Interviewer: The target is a putative quinol monooxygenase from Stappia: MTARPVPAPSPIPVEAPLPYTLVNIFTPTGGTADRLLDVQMQEMARMNEAAAEAGWLGNEVYWASDSSCLVVITRFTDAMAAANWRATPDFAAHLERIAPLIARVDSIPVELIASHSAQRG

The starting nanobody, numbered sequentially rather than by an antibody scheme, is: QVQLQESGGGLVQAGGSLRLSCAASAAWLDFDNVGWYRQAPGKERAAAAAATSDGNANAADSVKGRFTISRDNAKNTVYLQMNSLKPEDTAVYYCAAFYLNNVLKMYWGQGTQVTVSS

The predicted pose of the binder on its target:
């Protein structure tokens, strides 16, 4: 009797290019944290269709547990899609709207090195 | 205010090579992303090649293997090496730079014409 193979984590398709992933860490200007979150939500609603057309795959938005920053993990079909999106008028307008609300942005391209899942029967 | 100026465009025969240069009035090391964009007649401007601050470089599928972006920090210049040029590469080429520490802004050059003849 052979052991059942361990299920793989939700795989990233081997034949498709891996998503281009950015971890963006936004530090709000003093007193602007709630407004930054509100503007982020409004801007995603405004830009969603145009961004998707340009190859944006979506994002996940988190507060740091100590409330010090907004973490936005964003994915594109590839780095060139991100470069094309950054050159659009919609993105330029986005930057103008958020820039007064943030003191700092750290934008970190990341590569998936491994994906581990708990193994439960 | 950052200013970018392209040079090196011109007329070249198909199969030839050309190197574009982009000089900046501020240090290139301060930008998170640099890139070359092109706009062919009747087309939207699109990214041809781009590099991030971590040193990764990428090119559009249509030019992959033929175009290479690079930086020369000592000369404060970004280059686009274009090899095996095709008539469909004919376009105005723009350099651009994105994010400078606390400044969320895209900076653009004036553009340089590249014309590839058959």
């Amino acid at each position: 009797m052979t052991a059942r193979p361990v299920p793989a984590p939700s795989p990233i398709p081997v034949e498709a290019p891996l998503p281009y992933t950015l971890v963006n860490i936004f530090t709000p200007t003093g007193g602007t944290a709630d407004r930054l979150l509100d503007v982020q939500m409004q801007e995603m609603a405004r830009m969603n269709e145009a961004a998707a057309e340009a190859g944006w795959l979506g994002n996940e938005v988190y507060w740091a547990s100590d409330s010090s920053c907004l973490v936005v993990i964003t994915r594109f079909t590839d780095a060139m899609a991100a470069a094309n999106w950054r050159a659009t008028p919609d993105f330029a307008a986005h930057l103008e709207r958020i820039a007064p609300l943030i003191a700092r942005v750290d934008s970190i391209p990341v590569e998936l090195i491994a994906s581990h899942s708990a193994q439960r029967g | 205010q950052v200013q970018l100026q392209e040079s090196g465009g011109g007329l070249v025969q198909a199969g030839g090579s050309l190197r574009l240069s982009c000089a900046a009035s501020a240090a290139w090391l301060d930008f998170d992303n640099v890139g070359w964009y092109r706009q062919a007649p009747g087309k939207e401007r699109a990214a041809a090649a781009a590099a991030t601050s971590d040193g990764n470089a990428n090119a559009a599928d249509s030019v992959k293997g033929r175009f290479t972006i690079s930086r020369d920090n000592a000369k404060n210049t970004v280059y686009l090496q274009m090899n095996s040029l095709k008539p469909e590469d004919t376009a105005v080429y723009y350099c651009a730079a994105f994010y400078l520490n606390n400044v969320l802004k895209m900076y653009w050059g004036q553009g340089t014409q590249v014309t590839v003849s058959s």

Designer: All structures and binding effects here are computational predictions, not measurements.

Interviewer: What happens with D54→G in the binder's CDR2 and K105→Q in CDR3?

Designer: Predicted binding is essentially unchanged, so the start remains the running best. D54 only grazes target P109, and K105 target L95. Neither replacement keeps a steady contact, but there seems little to lose.

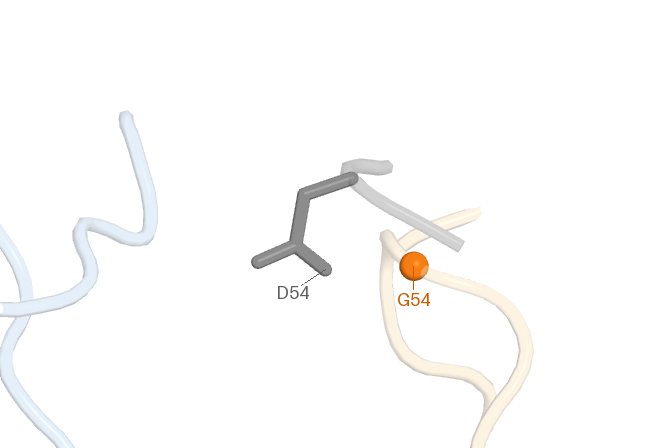
D54→G with the old binder overlaid on the new pose and no target residue near enough to draw; close-ups show old side chains gray, new ones orange and target residues blue. Throughout, dashed lines are the polar contacts of just the one model drawn; some don't hold up in repeat predictions, and the text doesn't count them.

Interviewer: And N58→G in CDR2 with L104→R in CDR3?

Designer: Predicted affinity falls sharply, and no reliable pose emerges. N58 normally rests against target A79 and M80, and L104 against target L95, I98, A99 and V105. Removing one side chain and putting a charge into that hydrophobic patch could each contribute.

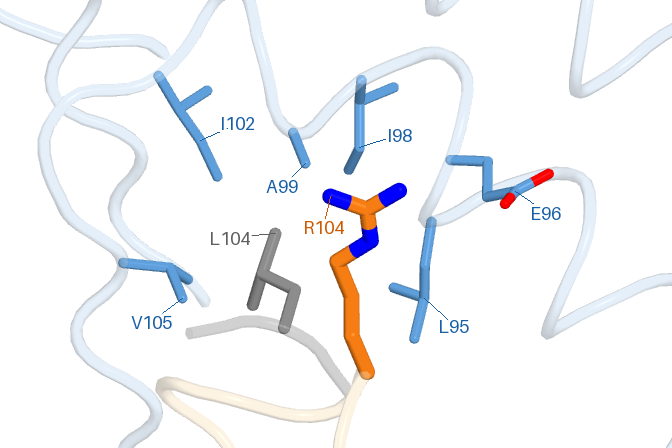
L104→R beside target L95, E96, I98, A99, I102 and V105.

Interviewer: What about N33→H in CDR1 with D54→G?

Designer: Predicted binding is reduced. Histidine brushes target A83 as well as the R86 that asparagine grazed, while position 54 again leaves target P109. Since D54→G was tolerated earlier, suspicion falls on histidine, though the contacts show no clear cause.

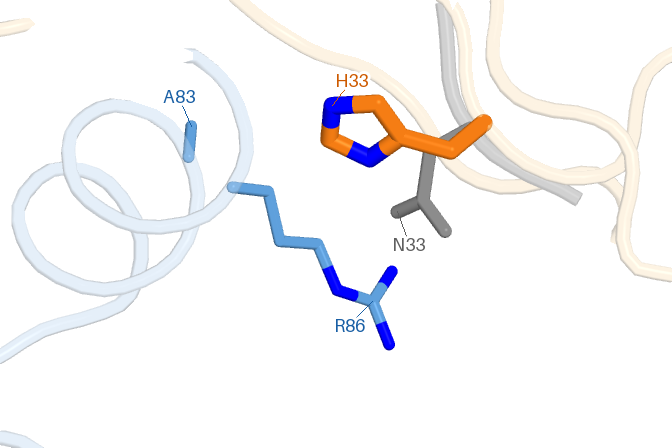
N33→H near target A83 and R86.

Interviewer: How do T52→D and D54→F fare, both in CDR2?

Designer: They come out ahead in the prediction and enter the running best. Position 52 still skims target Y20 and P109, but F54 lies against target I108 and P109, which aspartate hardly reached. An aromatic ring plausibly suits this nonpolar stretch of strand, although D52 may share the credit.

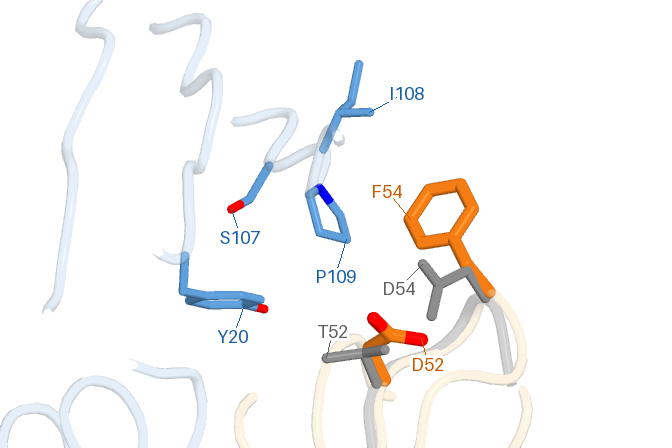
D54→F and T52→D with target Y20, S107, I108 and P109.

Interviewer: Suppose CDR3 takes L100→P and L104→D?

Designer: Predicted affinity decreases. Proline gives up L100's contacts with target V105 and S107. Aspartate merely grazes target L95, where leucine also met I98, A99 and I102. A short, charged side chain probably suits this greasy surface poorly, even though binder V103 picks up target A99 and I102.

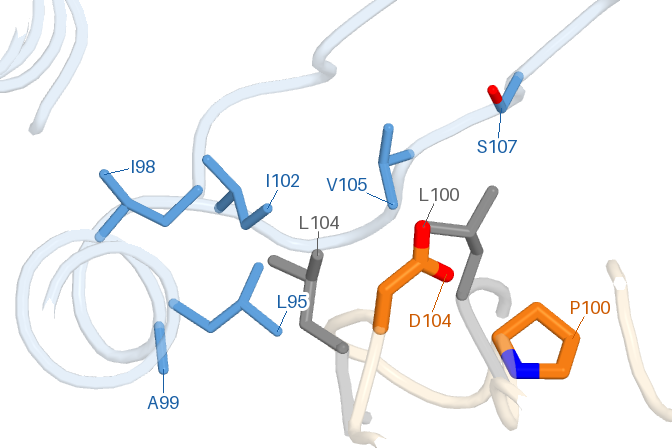
L104→D and L100→P with target L95, I98, A99, I102, V105 and S107.

Interviewer: What follows from D52→S with M106→P in CDR3?

Designer: The pair is predicted to be strongly deleterious. Serine loses a faint touch on target Y20, and proline trades slight contact with target R86 and A87 for L95. The pose moves, and binder F98 leaves target F91 and L95. Proline's constrained backbone may distort the loop.

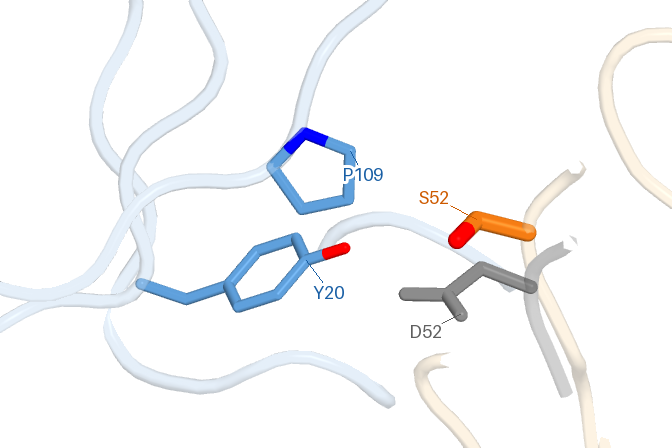
D52→S near target Y20 and P109.

Interviewer: And F98→H with N101→L, both in CDR3?

Designer: That variant comes out far behind in the prediction. F98 sits against target R86, F91 and L95, whereas histidine just brushes R86. Position 101 loses only a marginal contact with target R104, so a more polar ring at this largely hydrophobic spot is the likelier problem.

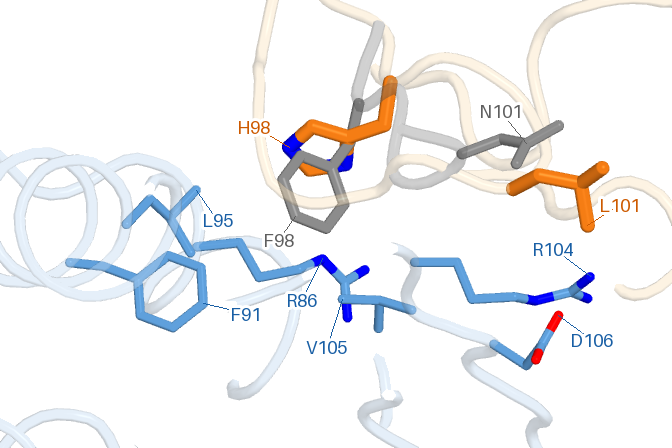
F98→H and N101→L with target R86, F91, L95, R104, V105 and D106.

Interviewer: How about N58→M with N102→W in CDR3?

Designer: Predicted affinity is lower. Methionine keeps target A79 but loses M80, and tryptophan finds no steady partner where asparagine grazed target A103. Binder framework residue A47 also slips off target A83. The extra bulk appears to bury nothing useful.

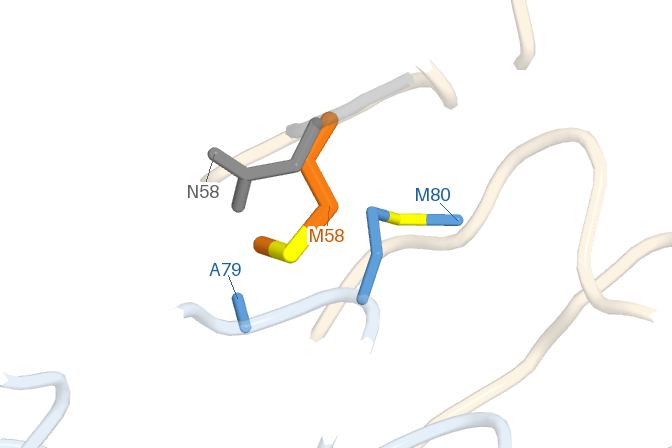
N58→M beside target A79 and M80.

Interviewer: What do A59→Y in CDR2 and F98→I do?

Designer: Predicted binding is improved, and both are carried forward. The contacts don't explain it. Tyrosine, like alanine, only skims target M80, which binder N58 now loses. Isoleucine leaves target L95 and touches R86 and F91 only lightly. Still, position 98 seems not to require an aromatic ring.

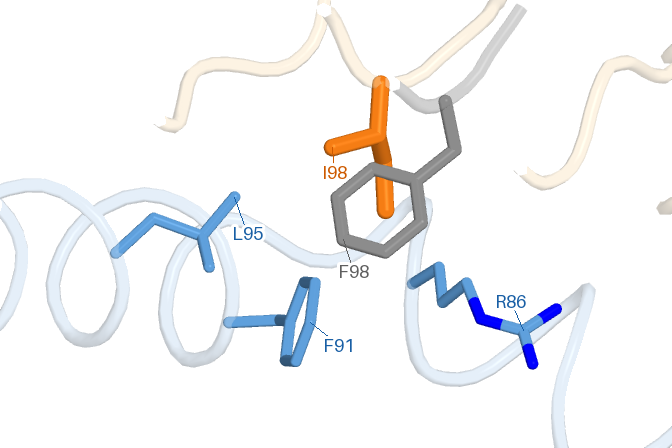
F98→I with target R86, F91 and L95.

Interviewer: Now D52→P with N58→L?

Designer: Predicted affinity drops steeply. Yet proline sits more firmly on target P109 than aspartate did, and leucine adds target Y20 to the existing A79 contact. Added packing is no guarantee of a gain; an unfavorable CDR2 shape is one possible explanation.

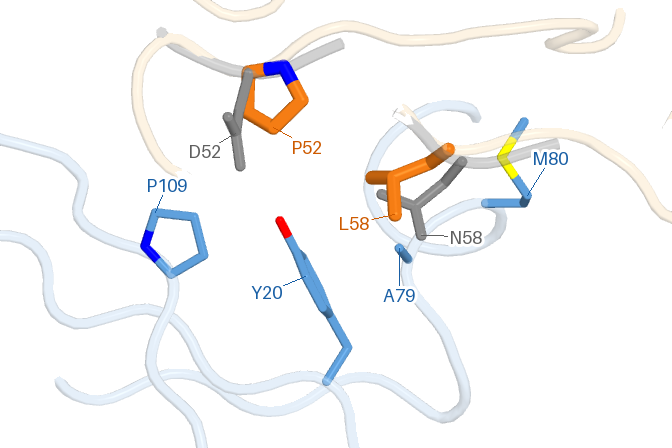
N58→L and D52→P with target Y20, A79, M80 and P109.

Interviewer: And N58→L alongside F54→L?

Designer: This comes out behind in the prediction. Position 58 keeps target A79, but the smaller L54 holds only target P109, losing I108, and binder A47 leaves target A83. Those losses may outweigh a new hydrogen bond from binder S53 to the backbone of target S107.

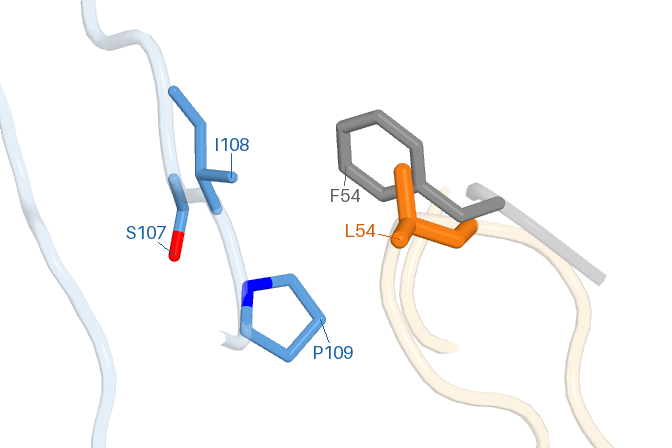
F54→L beside target S107, I108 and P109.

Interviewer: What is the effect of Y59→L with M106→D?

Designer: Predicted binding is greatly reduced. Aspartate forms a salt bridge with target R86, where methionine lay against it, and L59 only brushes target V14 and M80. But the binder repositions, with F54 losing target I108 and L104 losing target I98. The charge pair apparently cannot repay that lost packing.

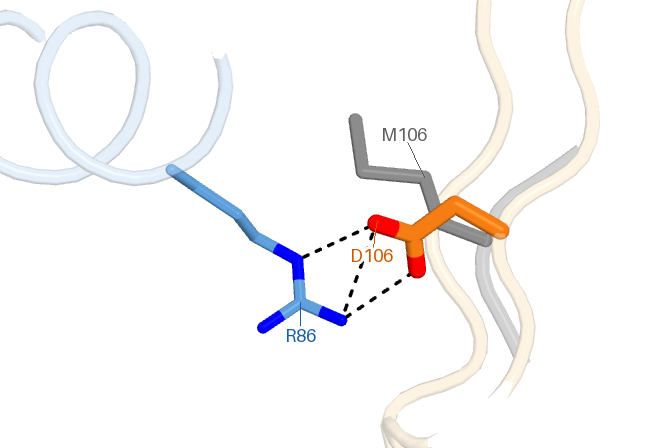
M106→D and target R86, with the old binder overlaid on the new pose.

Interviewer: How does D52→S do with Y59→M?

Designer: It is predicted to be deleterious. Serine settles on target P109 but loses the light touch on Y20. Methionine grazes target M80 as tyrosine did, and binder A60 gains contact there. Nothing in these contacts clearly accounts for the decline.

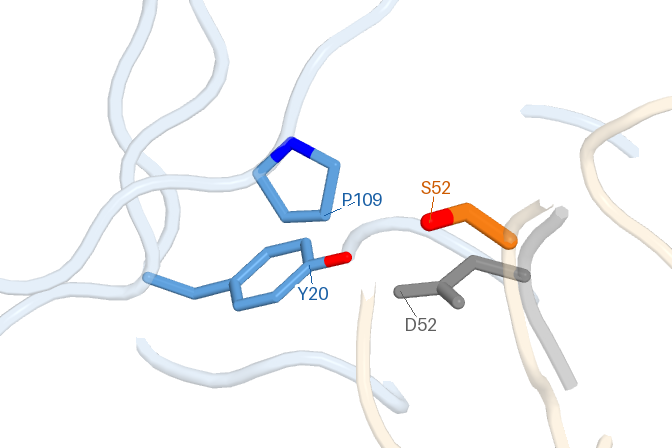
D52→S with target Y20 and P109.

Interviewer: What about D32→P in CDR1 with L100→I?

Designer: Predicted affinity increases, making this the running best. D32 only grazed target S107, L100 had no steady contact by this point, and neither replacement has one. Elsewhere, binder D52 firms up on target P109, N58 on target M80 and I98 on target R86. The benefit may come indirectly, through loop shape.

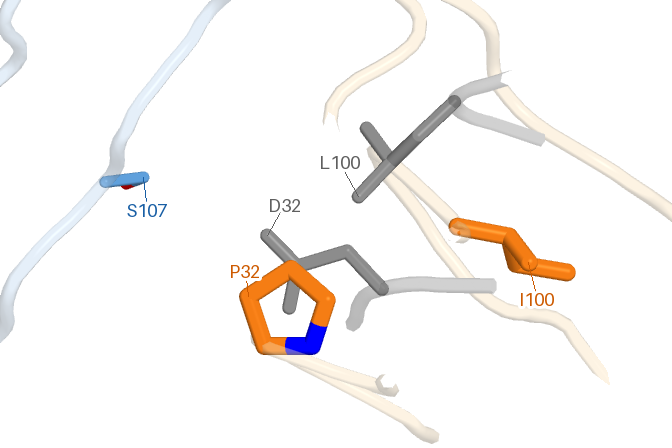
L100→I and D32→P with target S107.

Interviewer: And N102→Q with V103→L in CDR3?

Designer: Predicted affinity is lower. In the running best, N102 hydrogen-bonds to target R104 and D106 and to the backbone of V105. Glutamine offers the same amide, one carbon farther out, yet only skims that strand, suggesting that reach matters. Position 103 also loses its slight contact with target V105.

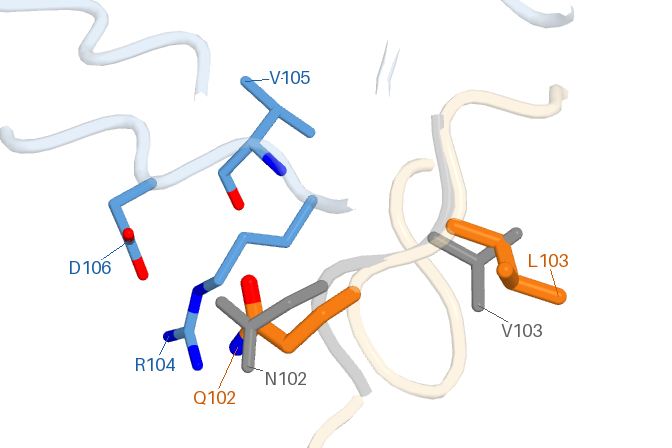
N102→Q and V103→L with target R104, V105 and D106.

Interviewer: What if N58→G comes with N102→I?

Designer: The variant falls far behind in the prediction. Glycine loses target A79 and hardly reaches M80. Isoleucine has no polar side chain, and all of N102's hydrogen bonds vanish. Binder Y99 also leaves target V105 and S107, and L104 leaves target F26, so the disruption seems to spread along CDR3.

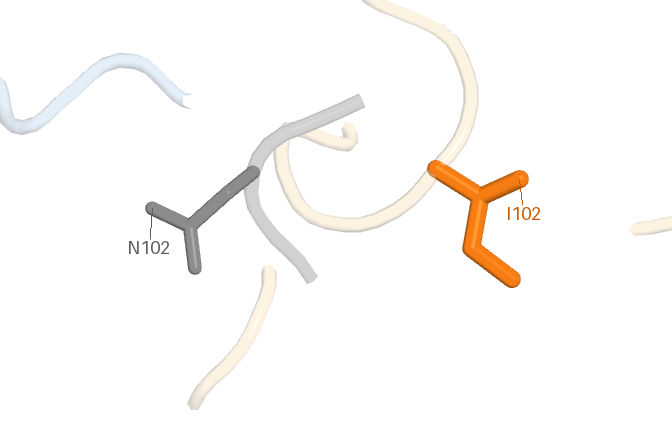
N102→I with the old binder overlaid on the new pose and no target residue near enough to draw.

Interviewer: How do D52→L and L104→M compare?

Designer: They are predicted to be about neutral, so the running best stays. Position 52 swaps target P109 for Y20. Methionine retains leucine's contacts with target F26, L95, A99, I102 and V105, missing only I98, which fits a patch that accepts hydrophobic side chains of similar size.

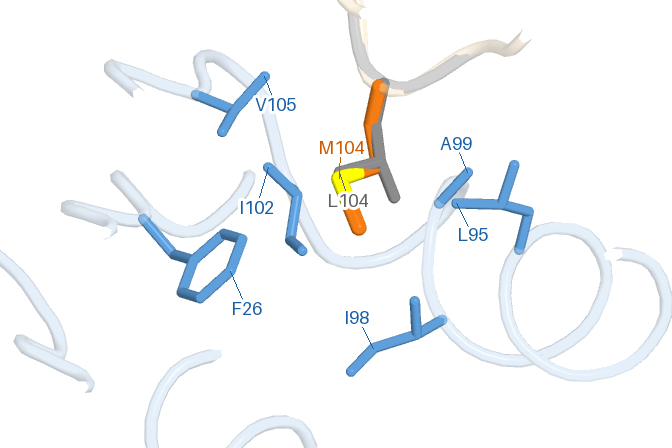
L104→M with target F26, L95, I98, A99, I102 and V105.

Interviewer: Which design is best overall?

Designer: The one carrying D32→P, T52→D, D54→F, A59→Y, F98→I and L100→I. It comes out far ahead of the start in the prediction, with a confidently modelled interface: QVQLQESGGGLVQAGGSLRLSCAASAAWLDFPNVGWYRQAPGKERAAAAAADSFGNANYADSVKGRFTISRDNAKNTVYLQMNSLKPEDTAVYYCAAIYINNVLKMYWGQGTQVTVSS

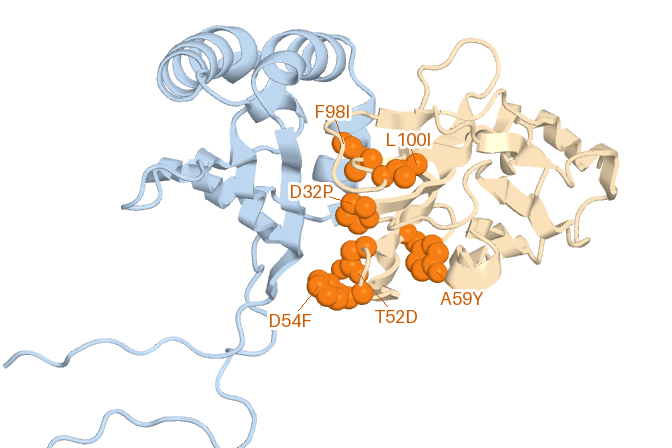
The final complex, target pale blue and binder pale orange, with side chains that differ from the start as orange spheres.

Interviewer: So what does this target want from a binder?

Designer: Replacements came in pairs, so individual preferences are inferences. The predictions favor leucine or methionine at binder position 104, in the hydrophobic patch around target F26, L95 and V105. They favor asparagine at 102, hydrogen-bonding along target R104 to D106, with binder Y99 against target V105 and S107. Nonpolar side chains suit 98 and 106, near target R86.

In CDR2, they favor phenylalanine at 54 over target P109, aspartate or perhaps leucine at 52, asparagine at 58 against target A79 and M80, and tyrosine at 59. Binder framework residues Y37, A47 and W108 hold the target helix around A83, N84 and A87, the first two through hydrogen bonds involving backbone atoms.

The predictions argue against charge at 104, histidine at 98, proline or aspartate at 106, serine or proline at 52, and every replacement tried at 58 and 102. A new salt bridge or extra contact seems worth little if the surrounding fit suffers.